The target was a fungal ribosomal protein/NADH dehydrogenase domain-containing protein.

Target sequence: MSTKYAFNKGLREVRFLFCQSSEQSAAVRSFITRAYPTMKRNNPSIPILIREAAGTQPKIYARYERGTEKSHSLEGLTDKQIEDTVTGLVQ

Starting nanobody, numbered sequentially rather than by an antibody scheme: QLQLVESGGGLVQAGGSLRLSCTASGSISDAGWFRQGPGKEREFVAYISRSGTTTYYADSVKGRFTISRDNAKNTLYLQMNSLKSEDTAVYYCAAFGRRGGRLYIVWGKGTRVTVSS

Folding the sequences together gives this model.
Amino acid sequence: MSTKYAFNKGLREVRFLFCQSSEQSAAVRSFITRAYPTMKRNNPSIPILIREAAGTQPKIYARYERGTEKSHSLEGLTDKQIEDTVTGLVQ
Amino acid sequence: QLQLVESGGGLVQAGGSLRLSCTASGSISDAGWFRQGPGKEREFVAYISRSGTTTYYADSVKGRFTISRDNAKNTLYLQMNSLKSEDTAVYYCAAFGRRGGRLYIVWGKGTRVTVSS
């Protein structure tokens, strides 16, 4: 199994929130497009949820065991910066 | 159910060009191309947004491959130039749909590209 996007064992859920059509969220959609298949393949039991809402600034949430949650804005980040941010939350 | 059918694969000499098409049974949102070479995991090749204004490429194909789309025809394209033997793979188109706010990936059947030296 590849080590790329190998999630922390305490991780229980990842949620991405963004606007489906806005250019502000294009980098988030690009990242999800390219990374989601690998993330899901390497972590089949962890839900990766996509929440689309008009006018919403892009954000990621990571929920851990015992209900702990962290979040990070993805606004203004490039695809590569989003990858770095996501990696810091999920590994 | 959305269906994707790739075409345009074949045998081509190194340095040559090939254009892949992916025709969808309905309208498609953000989409991309992936490929799986012999003995390798399926890997990302290119992404294009619904409007076609945002694209992203894997480093290994940047400058050689171009993704495009024709939304009136529900068709996604991959223009492959300066082909190398390392580009030999089954190429898959993928489209992203939504159900209950979750992303689903719909895959095509794949089209084989073989680059001979």

All structures and binding changes described here were computational predictions, not experimental observations.

The first variant combined four nanobody replacements, R to G at position 50, R to Q at 98, G to R at 101 and L to N at 103, and shifted predicted binding sharply for the worse. R98 had hydrogen-bonded to target Q20 and formed a salt bridge with target E52, while L103 had rested against target I50. The variant had no reliable placement, and no single replacement could be blamed.

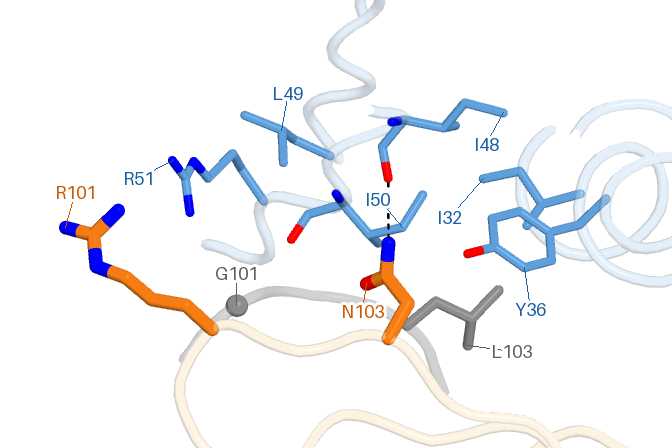
L to N at 103 and G to R at 101 near target Y36, I50 and R51, with old side chains gray, new ones orange and target residues blue. In every panel, a dashed line is a polar contact in that particular model; the discussion ignores those that don't recur across predictions.

My read on F to T at position 96, R to K at 98 and I to V at 105 was a loss in predicted affinity. No convincing complex emerged. Shortening I105, which had leaned on target Y36, or disturbing R98's polar contacts may have contributed.

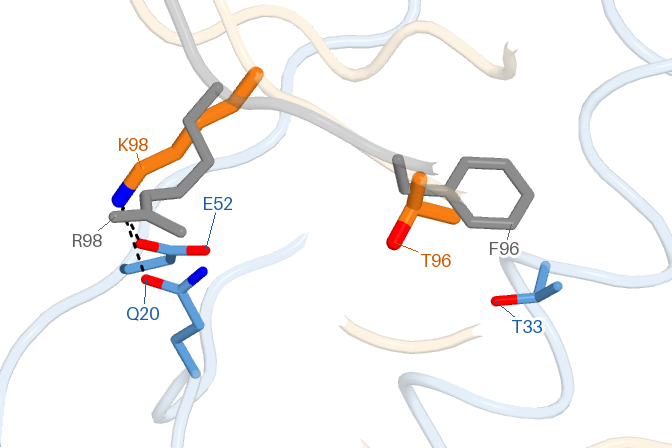
R to K at 98 and F to T at 96, with target Q20, T33 and E52.

Changing S to I at position 29, Y to V at 56, R to Q at 98 and G to Y at 100 yielded a binder predicted to grip less firmly than the working design, still the starting nanobody. I29 met target Q20, and position 56 traded target D79 for target S30. Q98 lost both of the arginine's polar contacts, a plausible but unisolated cause.

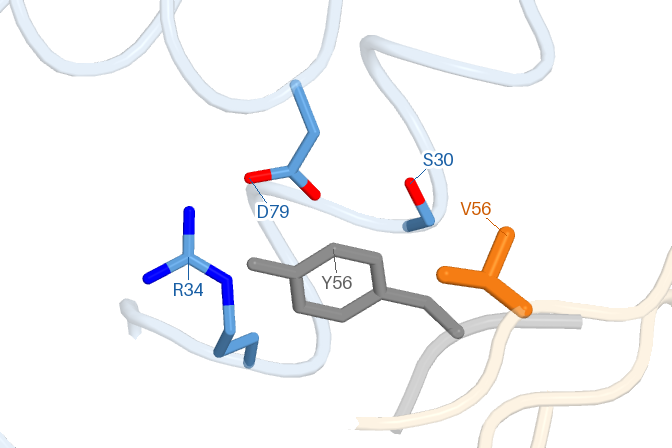
Y to V at 56, with target S30, R34 and D79.

Introducing Y to Q at position 47, Y to N at 56 and I to A at 105 greatly lowered predicted binding. The old side chains had covered target R29, S30, T33, Y36 and D79. Removing so much nonpolar surface may explain why the variant found no dependable position.

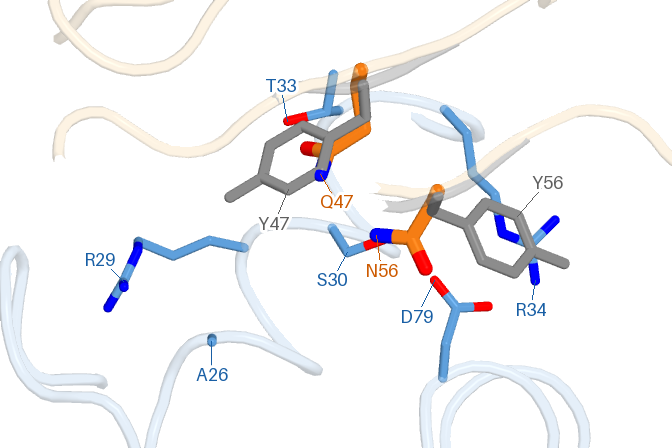
Y to Q at 47 and Y to N at 56, overlaid on the earlier pose near target R29, T33 and D79.

Placed alone in the working design, Y to Q at position 47 moved computed binding steeply downward, again leaving the placement uncertain. The tyrosine had lain across R29, S30 and T33 of a target helix, and a flexible amide probably could not replace its broad ring.

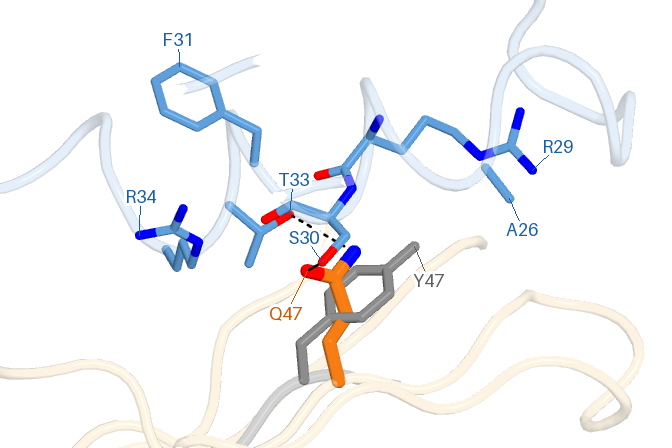
Y to Q at 47, with target R29, S30 and T33.

I read D to S at position 30 as a large loss in modelled affinity. The aspartate had nestled against target R29 and formed a salt bridge with it. No reliable complex remained, suggesting that serine gave up those contacts without supplying an alternative.

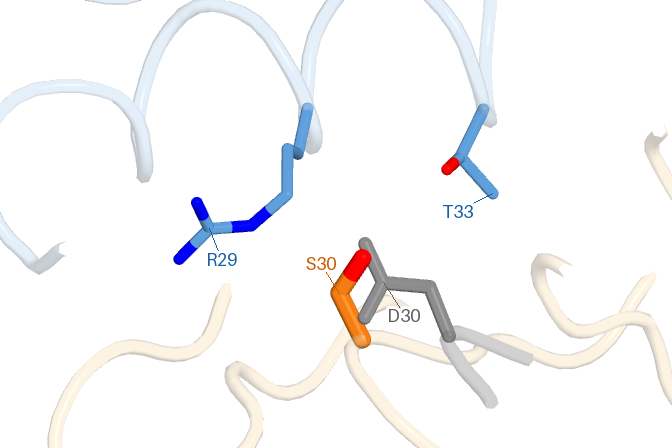
D to S at 30, with target R29 and T33.

G to E at position 101 produced a binder expected to hold the target less firmly. The glycine had made no lasting contact and the variant could not be placed with confidence, so contacts did not explain the loss.

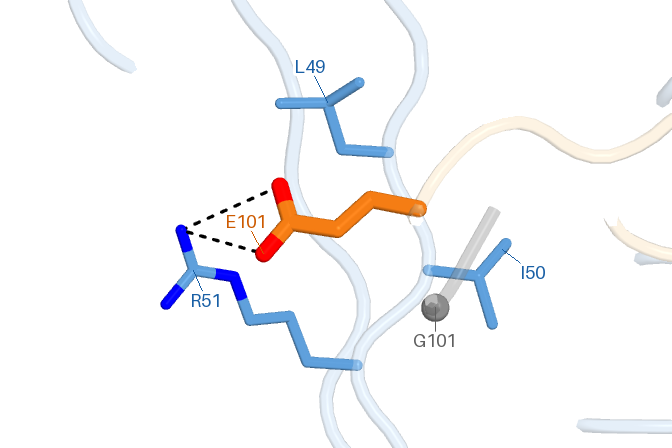
G to E at 101, with target L49, I50 and R51.

Introducing R to N at position 102 left predicted binding about level. Asparagine hydrogen-bonded to target R51, where arginine had brought two positive charges together, and binder G101 and L103 gained contacts with target E52. The tidier chemistry brought no clear benefit, and the working design stayed unchanged.

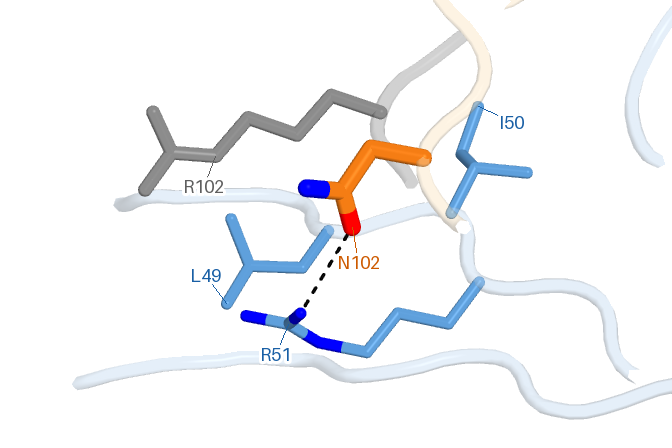
R to N at 102, with target I50 and R51.

G to Y at position 101 shifted modelled binding unfavorably. The tyrosine lay against target L49 and R51, hydrogen-bonded to the latter and paired backbones with target I50. These added contacts did not account for the loss; the loop may have accommodated a large side chain poorly.

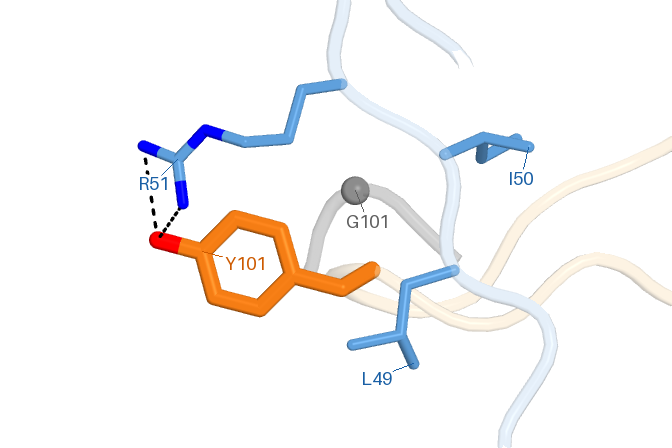
G to Y at 101, with target L49, I50 and R51.

My read on F to L at position 96, R to N at 102 and L to I at 103 was a gain in predicted affinity, and this became the working design. I103 touched target F18, I50 and E52, and N102 hydrogen-bonded to target R51. Backbone hydrogen bonds joined binder 103 to target I50 and binder 101 to target E52, while binder T54 lost its contacts. Closer pairing with the target strand probably helped, although N102 alone had not sufficed.

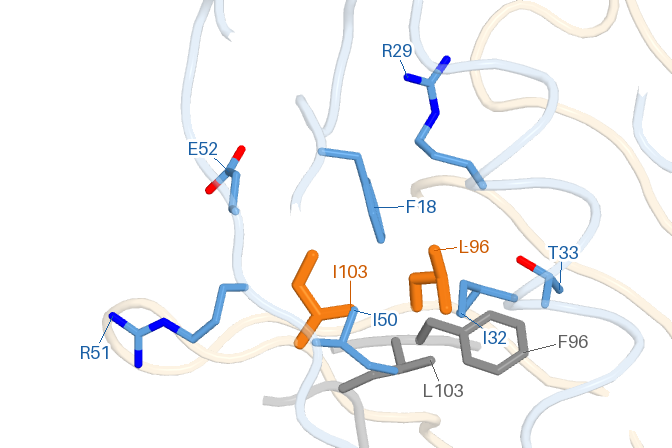
L to I at 103 and F to L at 96, with target F18, T33, I50 and E52.

S to L at position 29, Y to R at 56, L to F at 96 and I to L at 103 yielded a firmer predicted grip, and all four were carried forward. The restored phenylalanine settled against target I32, T33 and I50, where leucine had only grazed the helix. L103 kept the strand contacts, and binder R50 gained a salt bridge to target E52, though near target R29's like charge. L29 and R56 made little contact, so the ring seemed the likelier contributor.

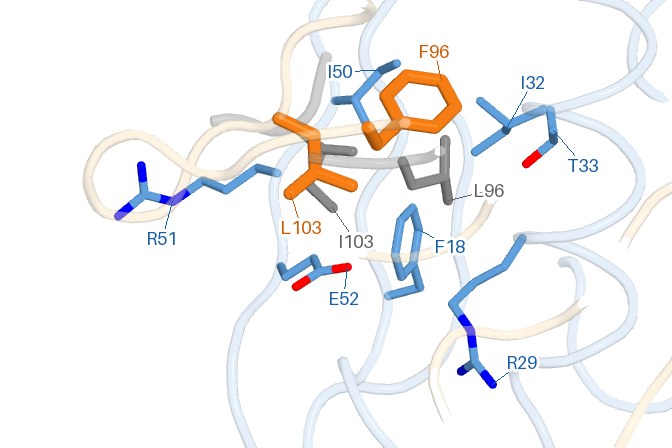
I to L at 103 and L to F at 96, with target I32, T33 and I50.

Introducing R to L at position 50, R to Y at 56, F to L at 96 and L to I at 103 lowered computed binding severely. Position 50 lost its hydrogen bond to the backbone of target Q20 and its salt bridge to target E52, while L96 only brushed the helix. I103 preserved the strand contacts, pointing tentatively to the other changes.

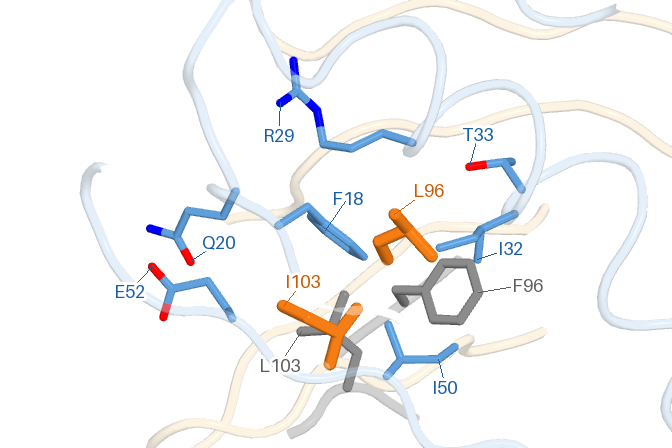
L to I at 103 and F to L at 96, with target F18, I32, T33 and I50.

I to F at position 105 shifted predicted binding favorably and joined the working design. Isoleucine had contacted target Y36, whereas phenylalanine covered both Y36 and P37. Aromatic rings sit well against tyrosine and proline, which probably outweighed binder F96 losing touch with target I50.

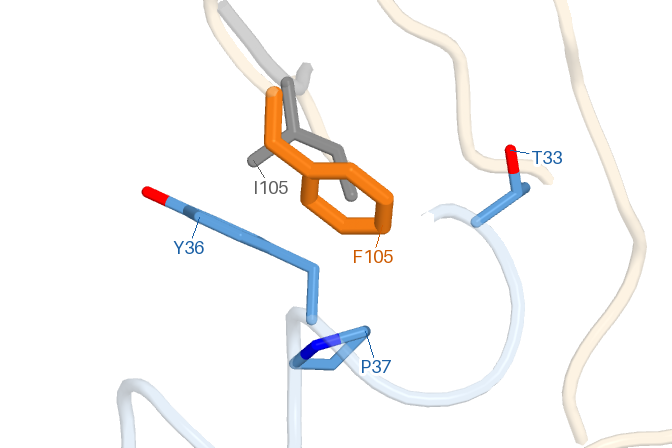
I to F at 105, with target Y36 and P37.

I read G to D at position 101 as no real difference in expected affinity, and it was not kept. The hydrogen bond to target E52 survived, consistent with its using only backbone atoms. Glycine was therefore dispensable in this background.

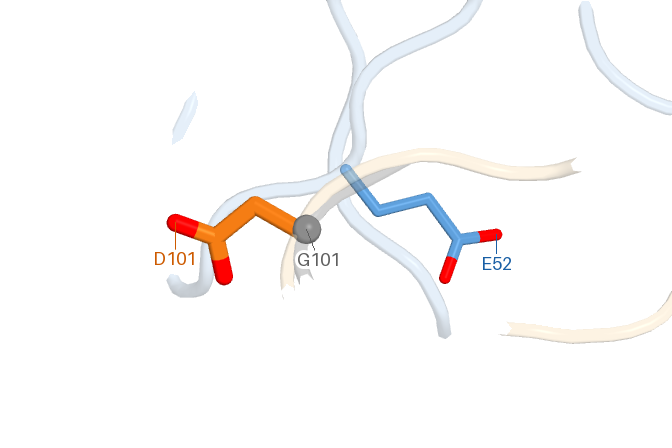
G to D at 101, with target E52.

D to T at position 30 gave a binder predicted to grip about as firmly, and the working design retained aspartate. Threonine lost the salt bridge to target R29 but still rested against that residue, adding packing and a hydrogen bond with target T33. This may have supplied compensation that serine lacked, although the two were tried in different backgrounds.

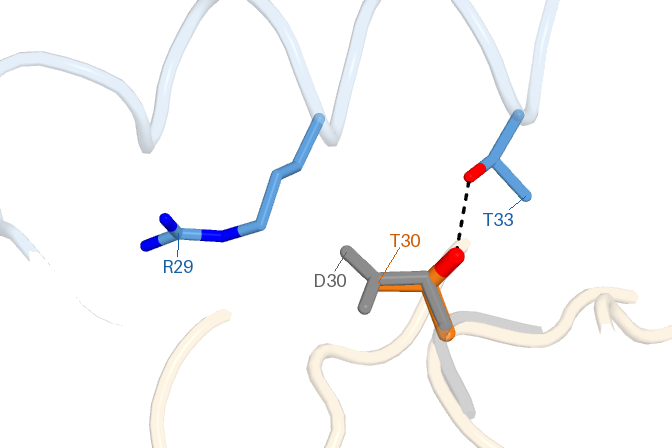
D to T at 30, with target R29 and T33.

Introducing R to L at position 50 by itself left modelled binding essentially intact, and it was not adopted. The arginine's polar contacts disappeared, but binder L29 and D30 picked up target Q20, and F96 regained target I50. Those adjustments, with relief of the repulsion near target R29, may have balanced the loss.

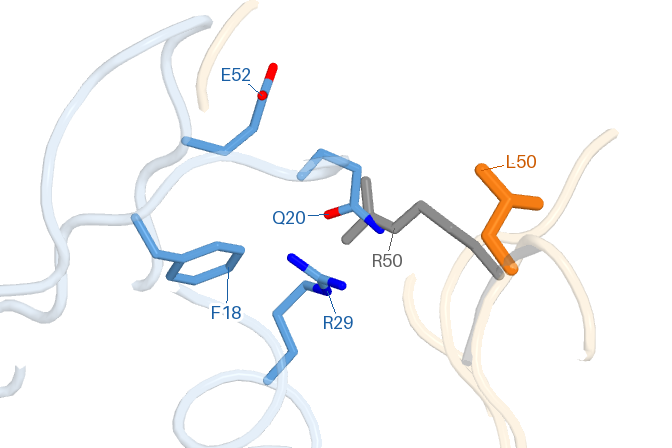
R to L at 50, with target Q20, R29 and E52.

Together, R to S at position 50, R to Y at 56, F to L at 96 and L to I at 103 moved predicted binding downward. S50 made no lasting contact, and L96 merely skimmed a helix where phenylalanine had engaged target I32, T33 and Y36. Since binder R50 had been replaceable, the missing ring was my main suspect.

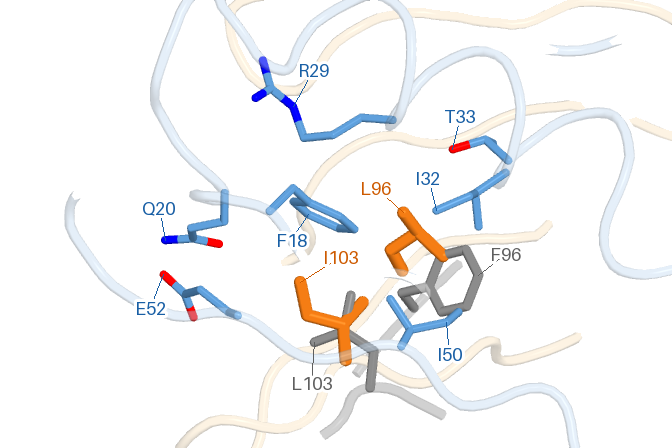
L to I at 103 and F to L at 96, with target R29, I32, T33 and I50.

My read on Y to R at position 47 was a large loss in computed affinity. Arginine still met target S30 and T33 but lost target R29, whose salt bridge with binder D30 also broke. As with glutamine, losing the ring probably mattered, and a positive charge near target R29 may have compounded it.

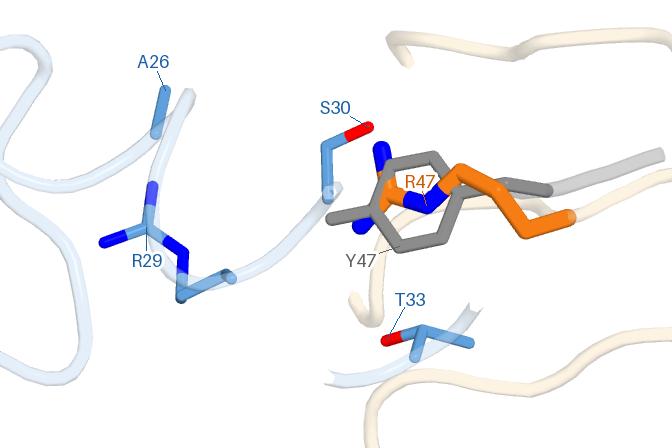
Y to R at 47, with target R29, S30 and T33.

F to L at position 96, L to I at 103 and F to M at 105 yielded a weaker predicted grip. Methionine retained target Y36 and P37, and I103 held the strand. However, L96 gave up most helix contact and binder R50 lost its salt bridge to target E52, either of which could have contributed.

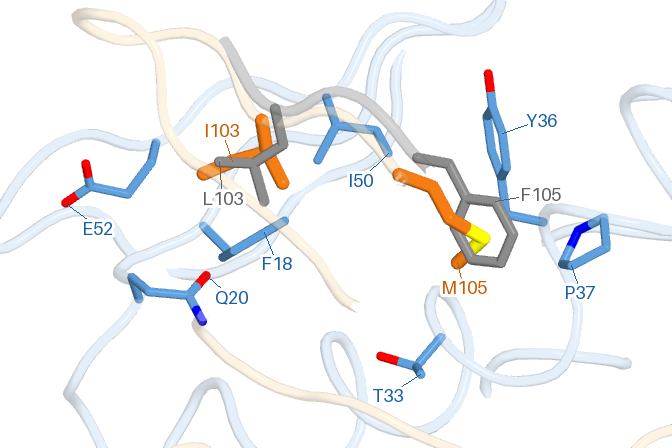
L to I at 103 and F to M at 105, with target Y36, P37 and I50.

The best design overall carried S to L at position 29, Y to R at 56, R to N at 102 and I to F at 105. It was predicted to bind far better than the start, with a confidently modelled interface.

Its sequence was: QLQLVESGGGLVQAGGSLRLSCTASGSILDAGWFRQGPGKEREFVAYISRSGTTTRYADSVKGRFTISRDNAKNTLYLQMNSLKSEDTAVYYCAAFGRRGGNLYFVWGKGTRVTVSS

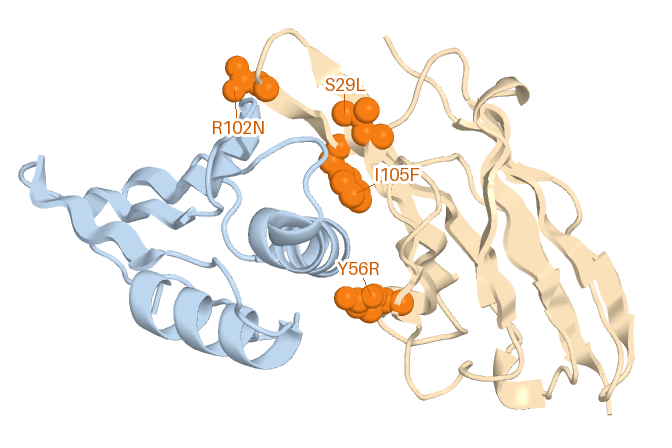
The whole final complex, with the target pale blue, the binder pale orange and side chains differing from the start as orange spheres.

The predictions favored aromatic binder side chains along the target's helical surface: Y47 over target R29, S30 and T33, F105 over target Y36 and P37, and probably F96, never changed alone, against target I32 and T33. They also favored backbone pairing of binder 101 and 103 with target E52 and I50, with leucine or isoleucine at 103 and neutral N102 beside target R51. Binder position 30 accepted aspartate or threonine against target R29, and binder R50 could give way to leucine. Binder F34, F44 and W107 covered target R34 and P37, and binder E41 paired with target R41, but these were never varied. The predictions argued against glutamine or arginine at 47, serine at 30, glutamate or tyrosine at 101 in the starting loop, and combinations that shrank the side chain at 105.